User: What is the target?

Advisor: It is a reverse transcriptase RNase H-like domain-containing protein from Araneoidea spiders, possibly just one domain of it.

User: The binder is a 118-residue nanobody, numbered sequentially along its chain.

Target: MKQCDPAKPYIIRTDASNFALRAVLAQGEIPDEYPLEYASRLLTSAEKNYSTTEREALAVVWALQKFRGYIEGSEIIVASDRQPQKWLMS

Starting nanobody: QVKLEESGGGLVQAGGSLRLSCAASGSVSSIGMMGWFRQAPGKEREFVADILTSDDSTYYADSVKGRFTIYRDNYKNTVYLQMNSLKPEDTAVYYCNALRSKNGREYWGQGTQVTVSS

Structure prediction before any mutation:
Amino acid sequence: MKQCDPAKPYIIRTDASNFALRAVLAQGEIPDEYPLEYASRLLTSAEKNYSTTEREALAVVWALQKFRGYIEGSEIIVASDRQPQKWLMS
Amino acid sequence: QVKLEESGGGLVQAGGSLRLSCAASGSVSSIGMMGWFRQAPGKEREFVADILTSDDSTYYADSVKGRFTIYRDNYKNTVYLQMNSLKPEDTAVYYCNALRSKNGREYWGQGTQVTVSS
């Protein structure tokens, strides 16, 4: 059982395909972070018509909401495709 | 409703291979995604791999990429996990999972034990 450390940043990796969103919540040192939680969902019909950029953004927004119980009040690193981003969460 | 039944687990030496099967029955046309999770003793369940039923696209946990392959039997509503180059850390109960297309409702199998000895 992996222990989360709320004093360390959470890492969220997302993936958006033509049909689904996927996300992994993790902690540790990139690229050797350890996973804490996984989530996925299928796209709605409307979301399947989004551009690649729109679906990537959707995956991030959805993952932040999905994992909010872990990440609220913590620093977050988001790695959606190739470029990690850092945010502060209050 | 959807029922999932796993099979194919067992004891294997490190470096060996196993193929897990998960047969879906019931309202199977409503399944949009099938996949595998695993749980080792004293650990939380972790994602292994999934596959979309619409186009067979796949996604893998980093720890299994290049060693495990998920694929479907188009005629039998069965998903497989081919596990190669097995390591002792792959030892776990492996659970099949399915998501309903319309609302993402999850279905789980009973699990199958995989034990990799050194």

Where is the site?

Advisor: It centres on target strands carrying Asp15, Arg22, Val24, Tyr38 and Ser40 to Leu42, with Phe19 in a loop and Lys48 in a helix. All structures and binding outcomes here are computed, not measured in experiments. Each round alters the best design so far, called the reference, which begins as the starting nanobody.

User: The start has no reliable pose, so its contacts are unknown. Is the interaction likely to be reinforced by L52M in the binder's CDR2 with L99P in CDR3?

Advisor: No, likely undermined, and the pose stays uncertain. Proline restricts the backbone, but neither change can be blamed individually.

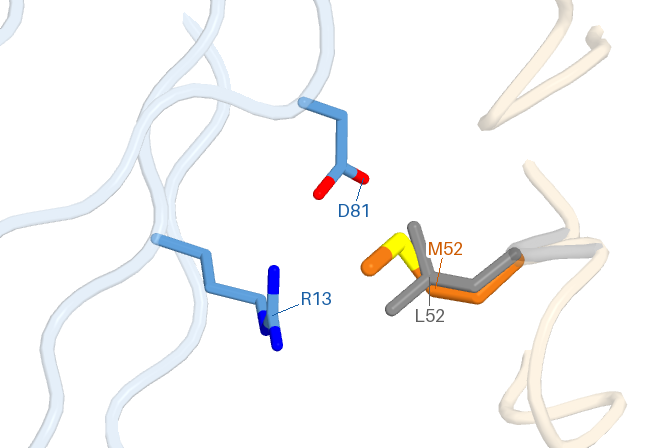
L52M near target Arg13 and Asp81, with the old binder laid onto the new pose, the old side chain gray, the new orange and target residues blue. Only one of the repeated predictions is pictured each time, with dashes for its possible hydrogen bonds; the discussion ignores those that don't recur across predictions.

User: How would D55F, in CDR2, change the interaction?

Advisor: It is predicted to weaken it. An aromatic ring replaces a negative charge, but no dependable pose emerges to explain the loss.

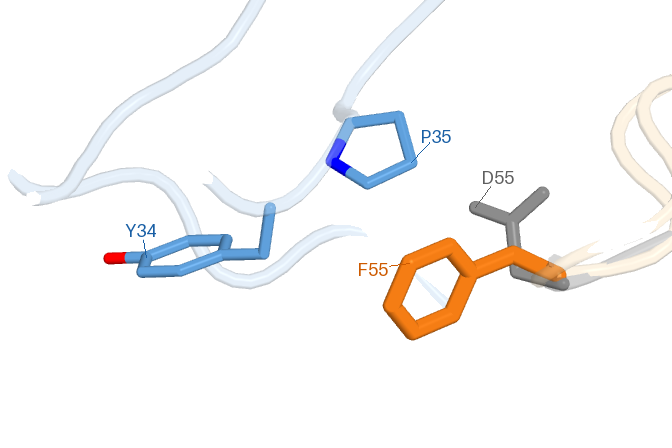
D55F near target Tyr34 and Pro35, with the old binder laid onto the new pose.

User: Is binding lost with Y59K, also in CDR2?

Advisor: Yes, predicted binding declines, with placement still unresolved. The flexible, positive lysine may be a poor substitute for a flat ring.

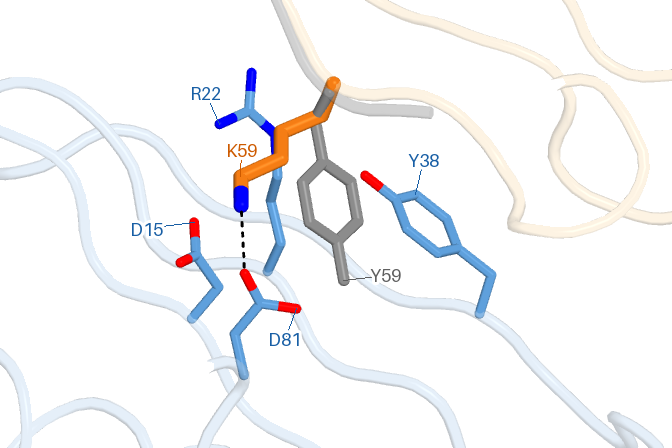
Y59K with target Asp15, Arg22, Tyr38 and Asp81.

User: Is D50L, in CDR2, likely to reinforce the interaction?

Advisor: No, it likely undermines it. The acid may matter, though the model offers no trustworthy contacts.

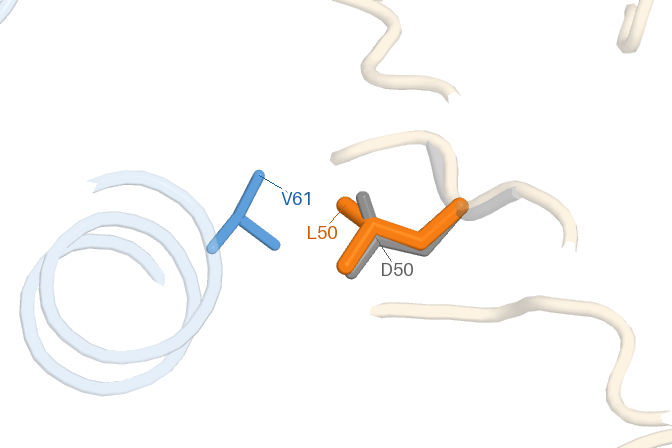
D50L near target Val61, with the old binder laid onto the new pose.

User: What would Y59V do?

Advisor: It would be expected to weaken binding, again without a settled pose. Both lysine and valine fall short, suggesting that tyrosine itself is useful.

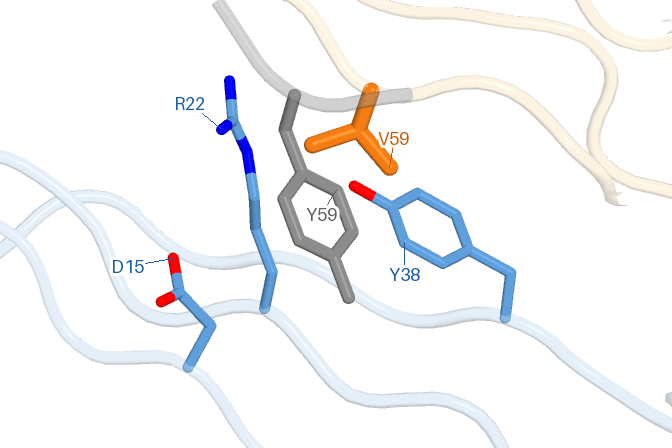
Y59V with target Asp15, Arg22 and Tyr38.

User: Is binding lost with L52R and Y59K together?

Advisor: Yes, it declines in the prediction, and the pose remains doubtful. Y59K is unfavorable alone, so this says little about arginine.

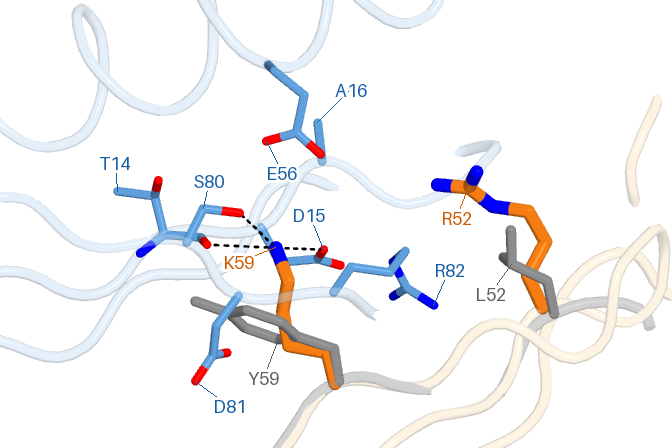
L52R and Y59K near target Asp15, Glu56 and Asp81, with the old binder laid onto the new pose.

User: Is the interaction likely to be reinforced by L52V?

Advisor: Yes, likely reinforced. A credible pose appears, with Val52 resting against target Phe19. The shorter hydrophobic side chain may let CDR2 settle beside that ring. This design becomes the reference.

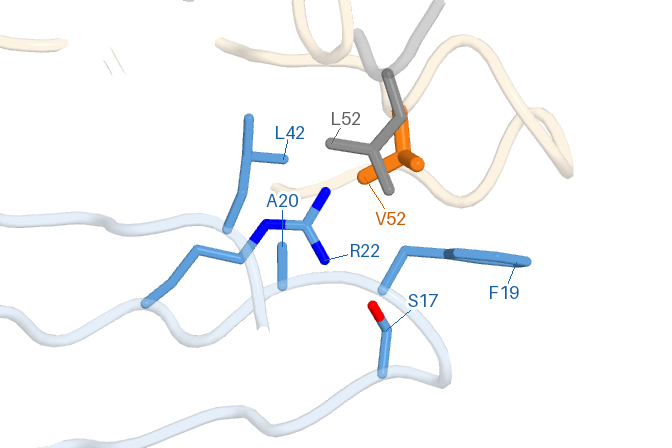
L52V with target Ser17, Phe19, Ala20, Arg22 and Leu42.

User: Binder Ser101, in CDR3, grazes target Leu42. How would S101W change things?

Advisor: It would weaken predicted binding greatly, and the pose becomes unreliable. The broad, rigid ring probably cannot fit here.

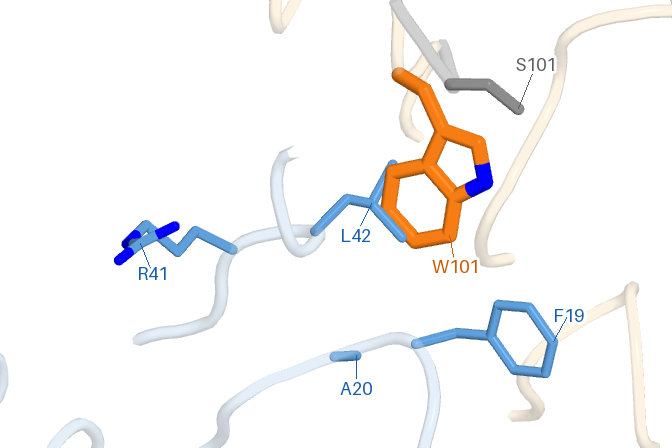
S101W laid onto the earlier pose, with target Phe19, Ala20, Arg41 and Leu42.

User: Binder Gly32, in CDR1, also brushes target Leu42. Is binding lost with G32V?

Advisor: Yes, predicted binding falls sharply, and no clear pose survives. Valine may crowd the interface or prevent a backbone shape that glycine allows.

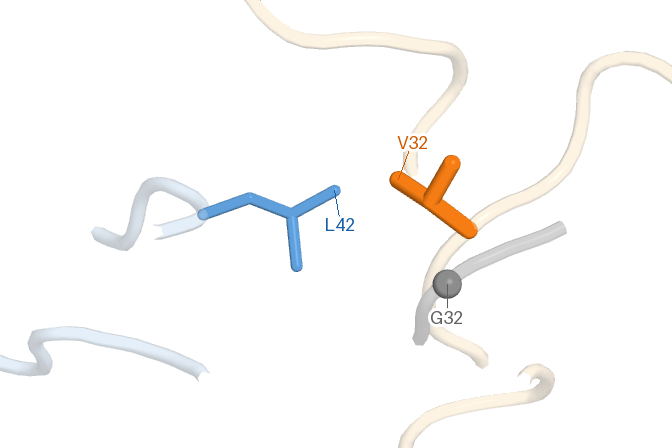
G32V with target Leu42.

User: Binder Ser54, in CDR2, lies against target Phe19, and Ser101 skims Leu42. Are S54K and S101R likely to reinforce the interaction?

Advisor: No, it is likely left about as is. Lys54 keeps the Phe19 contact and Arg101 leans more fully on Leu42. Flexibility may let arginine fit where tryptophan seemingly cannot, but the reference stays unchanged.

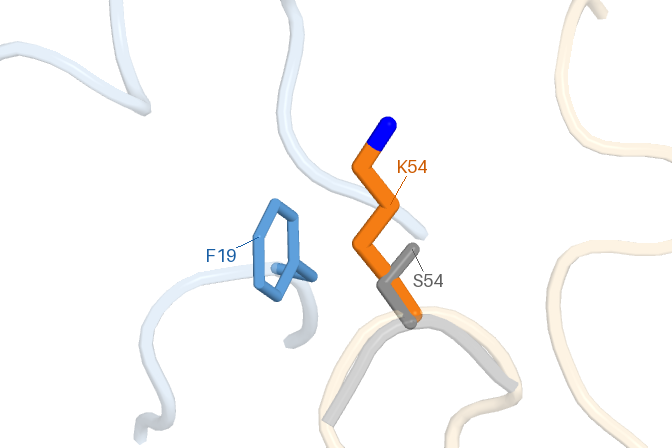
S54K with target Phe19.

User: Binder Asp50 forms a salt bridge with target Arg22 and a hydrogen bond to Tyr38. How would D50I change the interaction?

Advisor: It is predicted to weaken it severely, leaving the pose uncertain. Neither isoleucine nor leucine can make those polar bonds, which probably explains why both fare poorly.

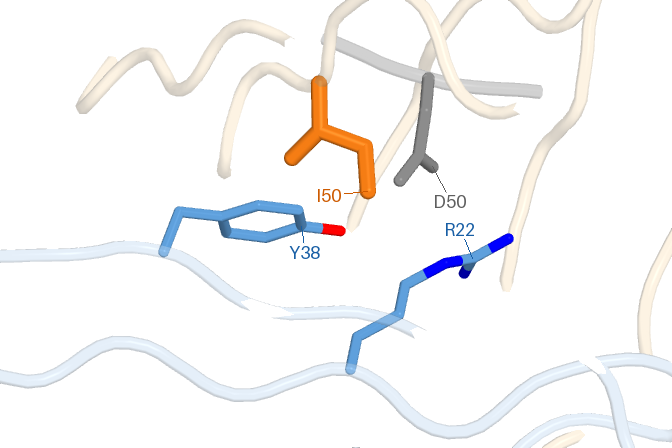
D50I with target Arg22 and Tyr38.

User: Binder Gly104, in CDR3, has no lasting target contact. Is binding lost with G104N?

Advisor: No, the prediction shows a gain. Asn104 nestles against target Arg41 and Leu42 and hydrogen-bonds to the Leu42 backbone. Its amide plausibly anchors the loop, and the change joins the reference.

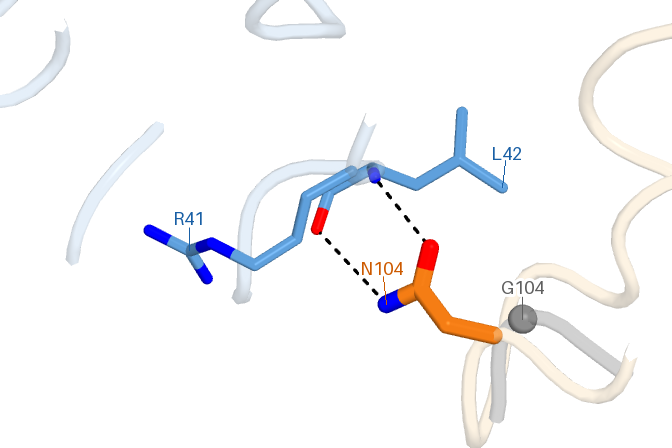
G104N with target Arg41 and Leu42.

User: Ser54 still touches target Phe19. Is S54E likely to reinforce the interaction?

Advisor: Yes, it likely does. Glu54 keeps that contact and adds a salt bridge to target Lys48. Charge pairing, which lysine could not offer, may explain the gain. The change is carried forward.

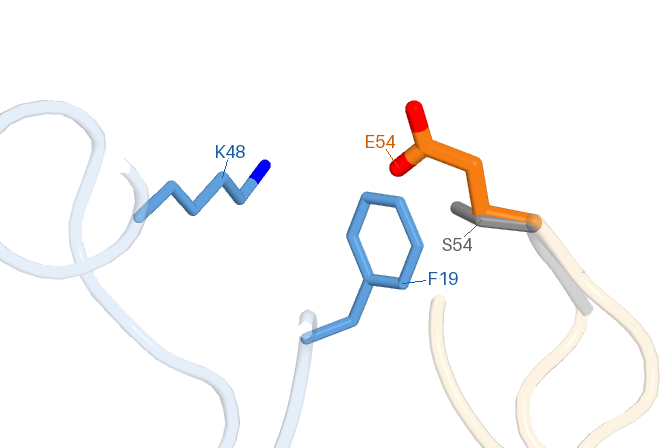
S54E with target Phe19 and Lys48.

User: Binder Tyr59 sits against target Asp15, Arg22, Val24 and Tyr38. What would Y59H do?

Advisor: It would weaken modelled binding. His59 reaches only Arg22, and binder Ser57 loses its backbone hydrogen bond to that residue, although binder Met33 gains contact with target Leu42. Tyrosine's large ring apparently covers this patch better than histidine, valine or lysine.

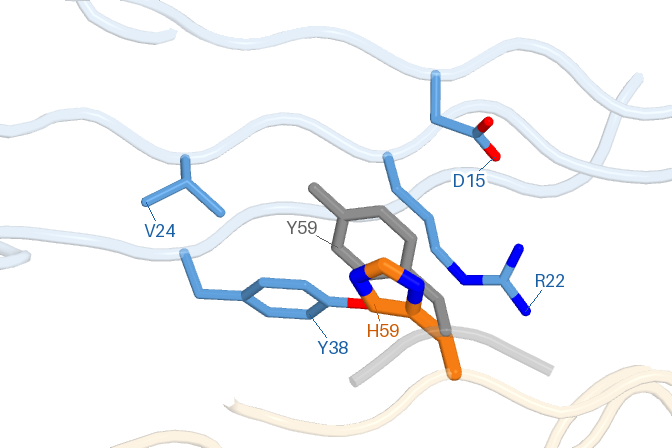
Y59H with target Asp15, Arg22, Val24 and Tyr38.

User: Binder Asn104 touches target Arg41 and Leu42 and bonds to the latter's backbone. Is binding lost with N104M?

Advisor: Yes, predicted binding drops steeply. Met104 touches both residues but lacks the hydrogen bond, suggesting that hydrophobic contact is a poor replacement for a polar group here.

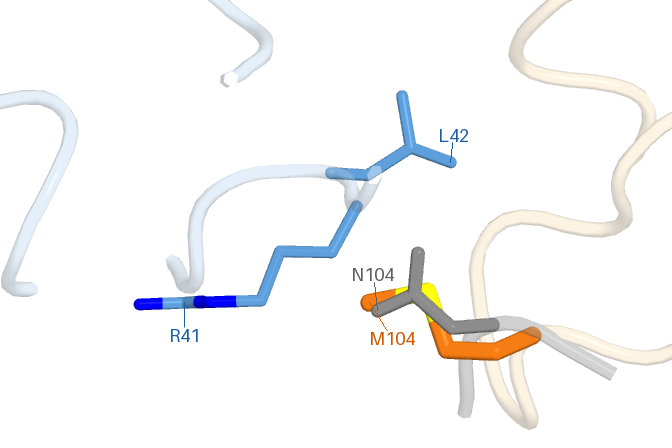
N104M with target Arg41 and Leu42.

User: Binder Leu99 lies on target Ser40 and Leu42. Is the interaction likely to be reinforced by L99I with N104M?

Advisor: No, likely undermined. Ile99 only grazes those residues, Met104 again lacks the hydrogen bond, and binder Met33 picks up Leu42. The decline is milder than with N104M alone, so isoleucine may partly compensate, for reasons the contacts leave unclear.

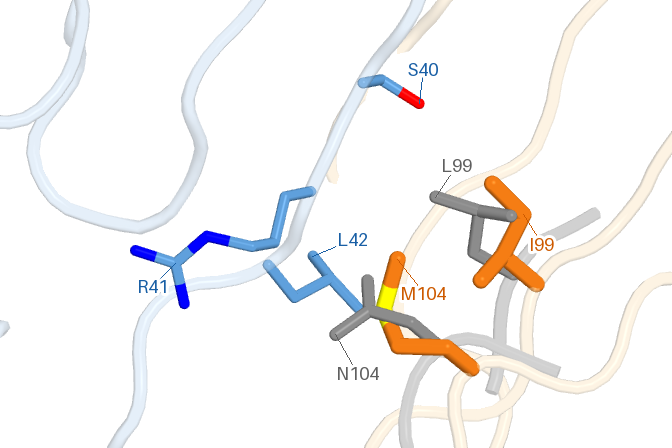
L99I and N104M with target Ser40, Arg41 and Leu42.

User: Binder Ser57, in CDR2, makes a backbone hydrogen bond with target Arg22, and Asn104 still holds Arg41 and Leu42. How would S57D with N104K change the interaction?

Advisor: They are predicted to strengthen it. Asp57 keeps the hydrogen bond and adds a salt bridge to Arg22, despite sitting near the negative target Asp15. Lys104 has no persistent contact, but neighboring binder Asn103 now touches Arg41 and Leu42 and bonds to the Leu42 backbone. The new bridge and this handover could both help, but neither change is tested alone. Both enter the reference.

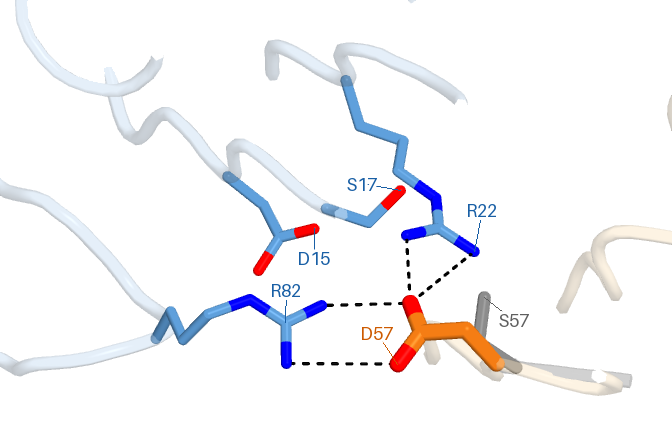
S57D with target Asp15, Ser17, Arg22 and Arg82.

User: Which design is best overall?

Advisor: That last one, carrying L52V, S54E, S57D and G104K. Its predicted binding is far better than the start's, and its interface is modelled with confidence.

Final nanobody: QVKLEESGGGLVQAGGSLRLSCAASGSVSSIGMMGWFRQAPGKEREFVADIVTEDDDTYYADSVKGRFTIYRDNYKNTVYLQMNSLKPEDTAVYYCNALRSKNKREYWGQGTQVTVSS

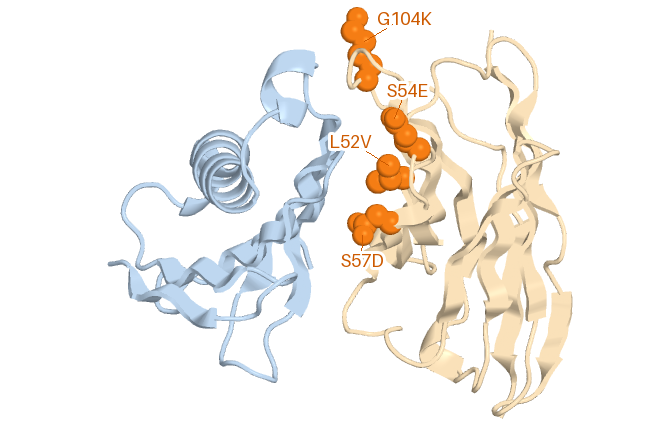
The final complex, with the target pale blue, the binder pale orange and side chains differing from the start as orange spheres.

User: What does this target want from a binder?

Advisor: The predictions favor acids at binder positions 50 and 57 around target Arg22, with Asp50 also bonding to Tyr38. They favor tyrosine at 59, spanning target Asp15, Arg22, Val24 and Tyr38, while binder framework residues Phe37 and Phe47 also meet Tyr38.

Beside target Phe19, they favor a compact valine at 52 and acids at 54 and 55, although the Glu54 bridge to Lys48 is absent from the final model. In CDR3, they favor an asparagine that reaches the target's Leu42 backbone, from 104 or, finally, 103. Binder Leu99 supports it against target Arg41, and binder Arg105 hydrogen-bonds to target Tyr38 and Ser40.

The predictions argue against hydrophobic replacements at 50, 55 and 104, giving up Tyr59, and introducing valine at 32 or tryptophan at 101.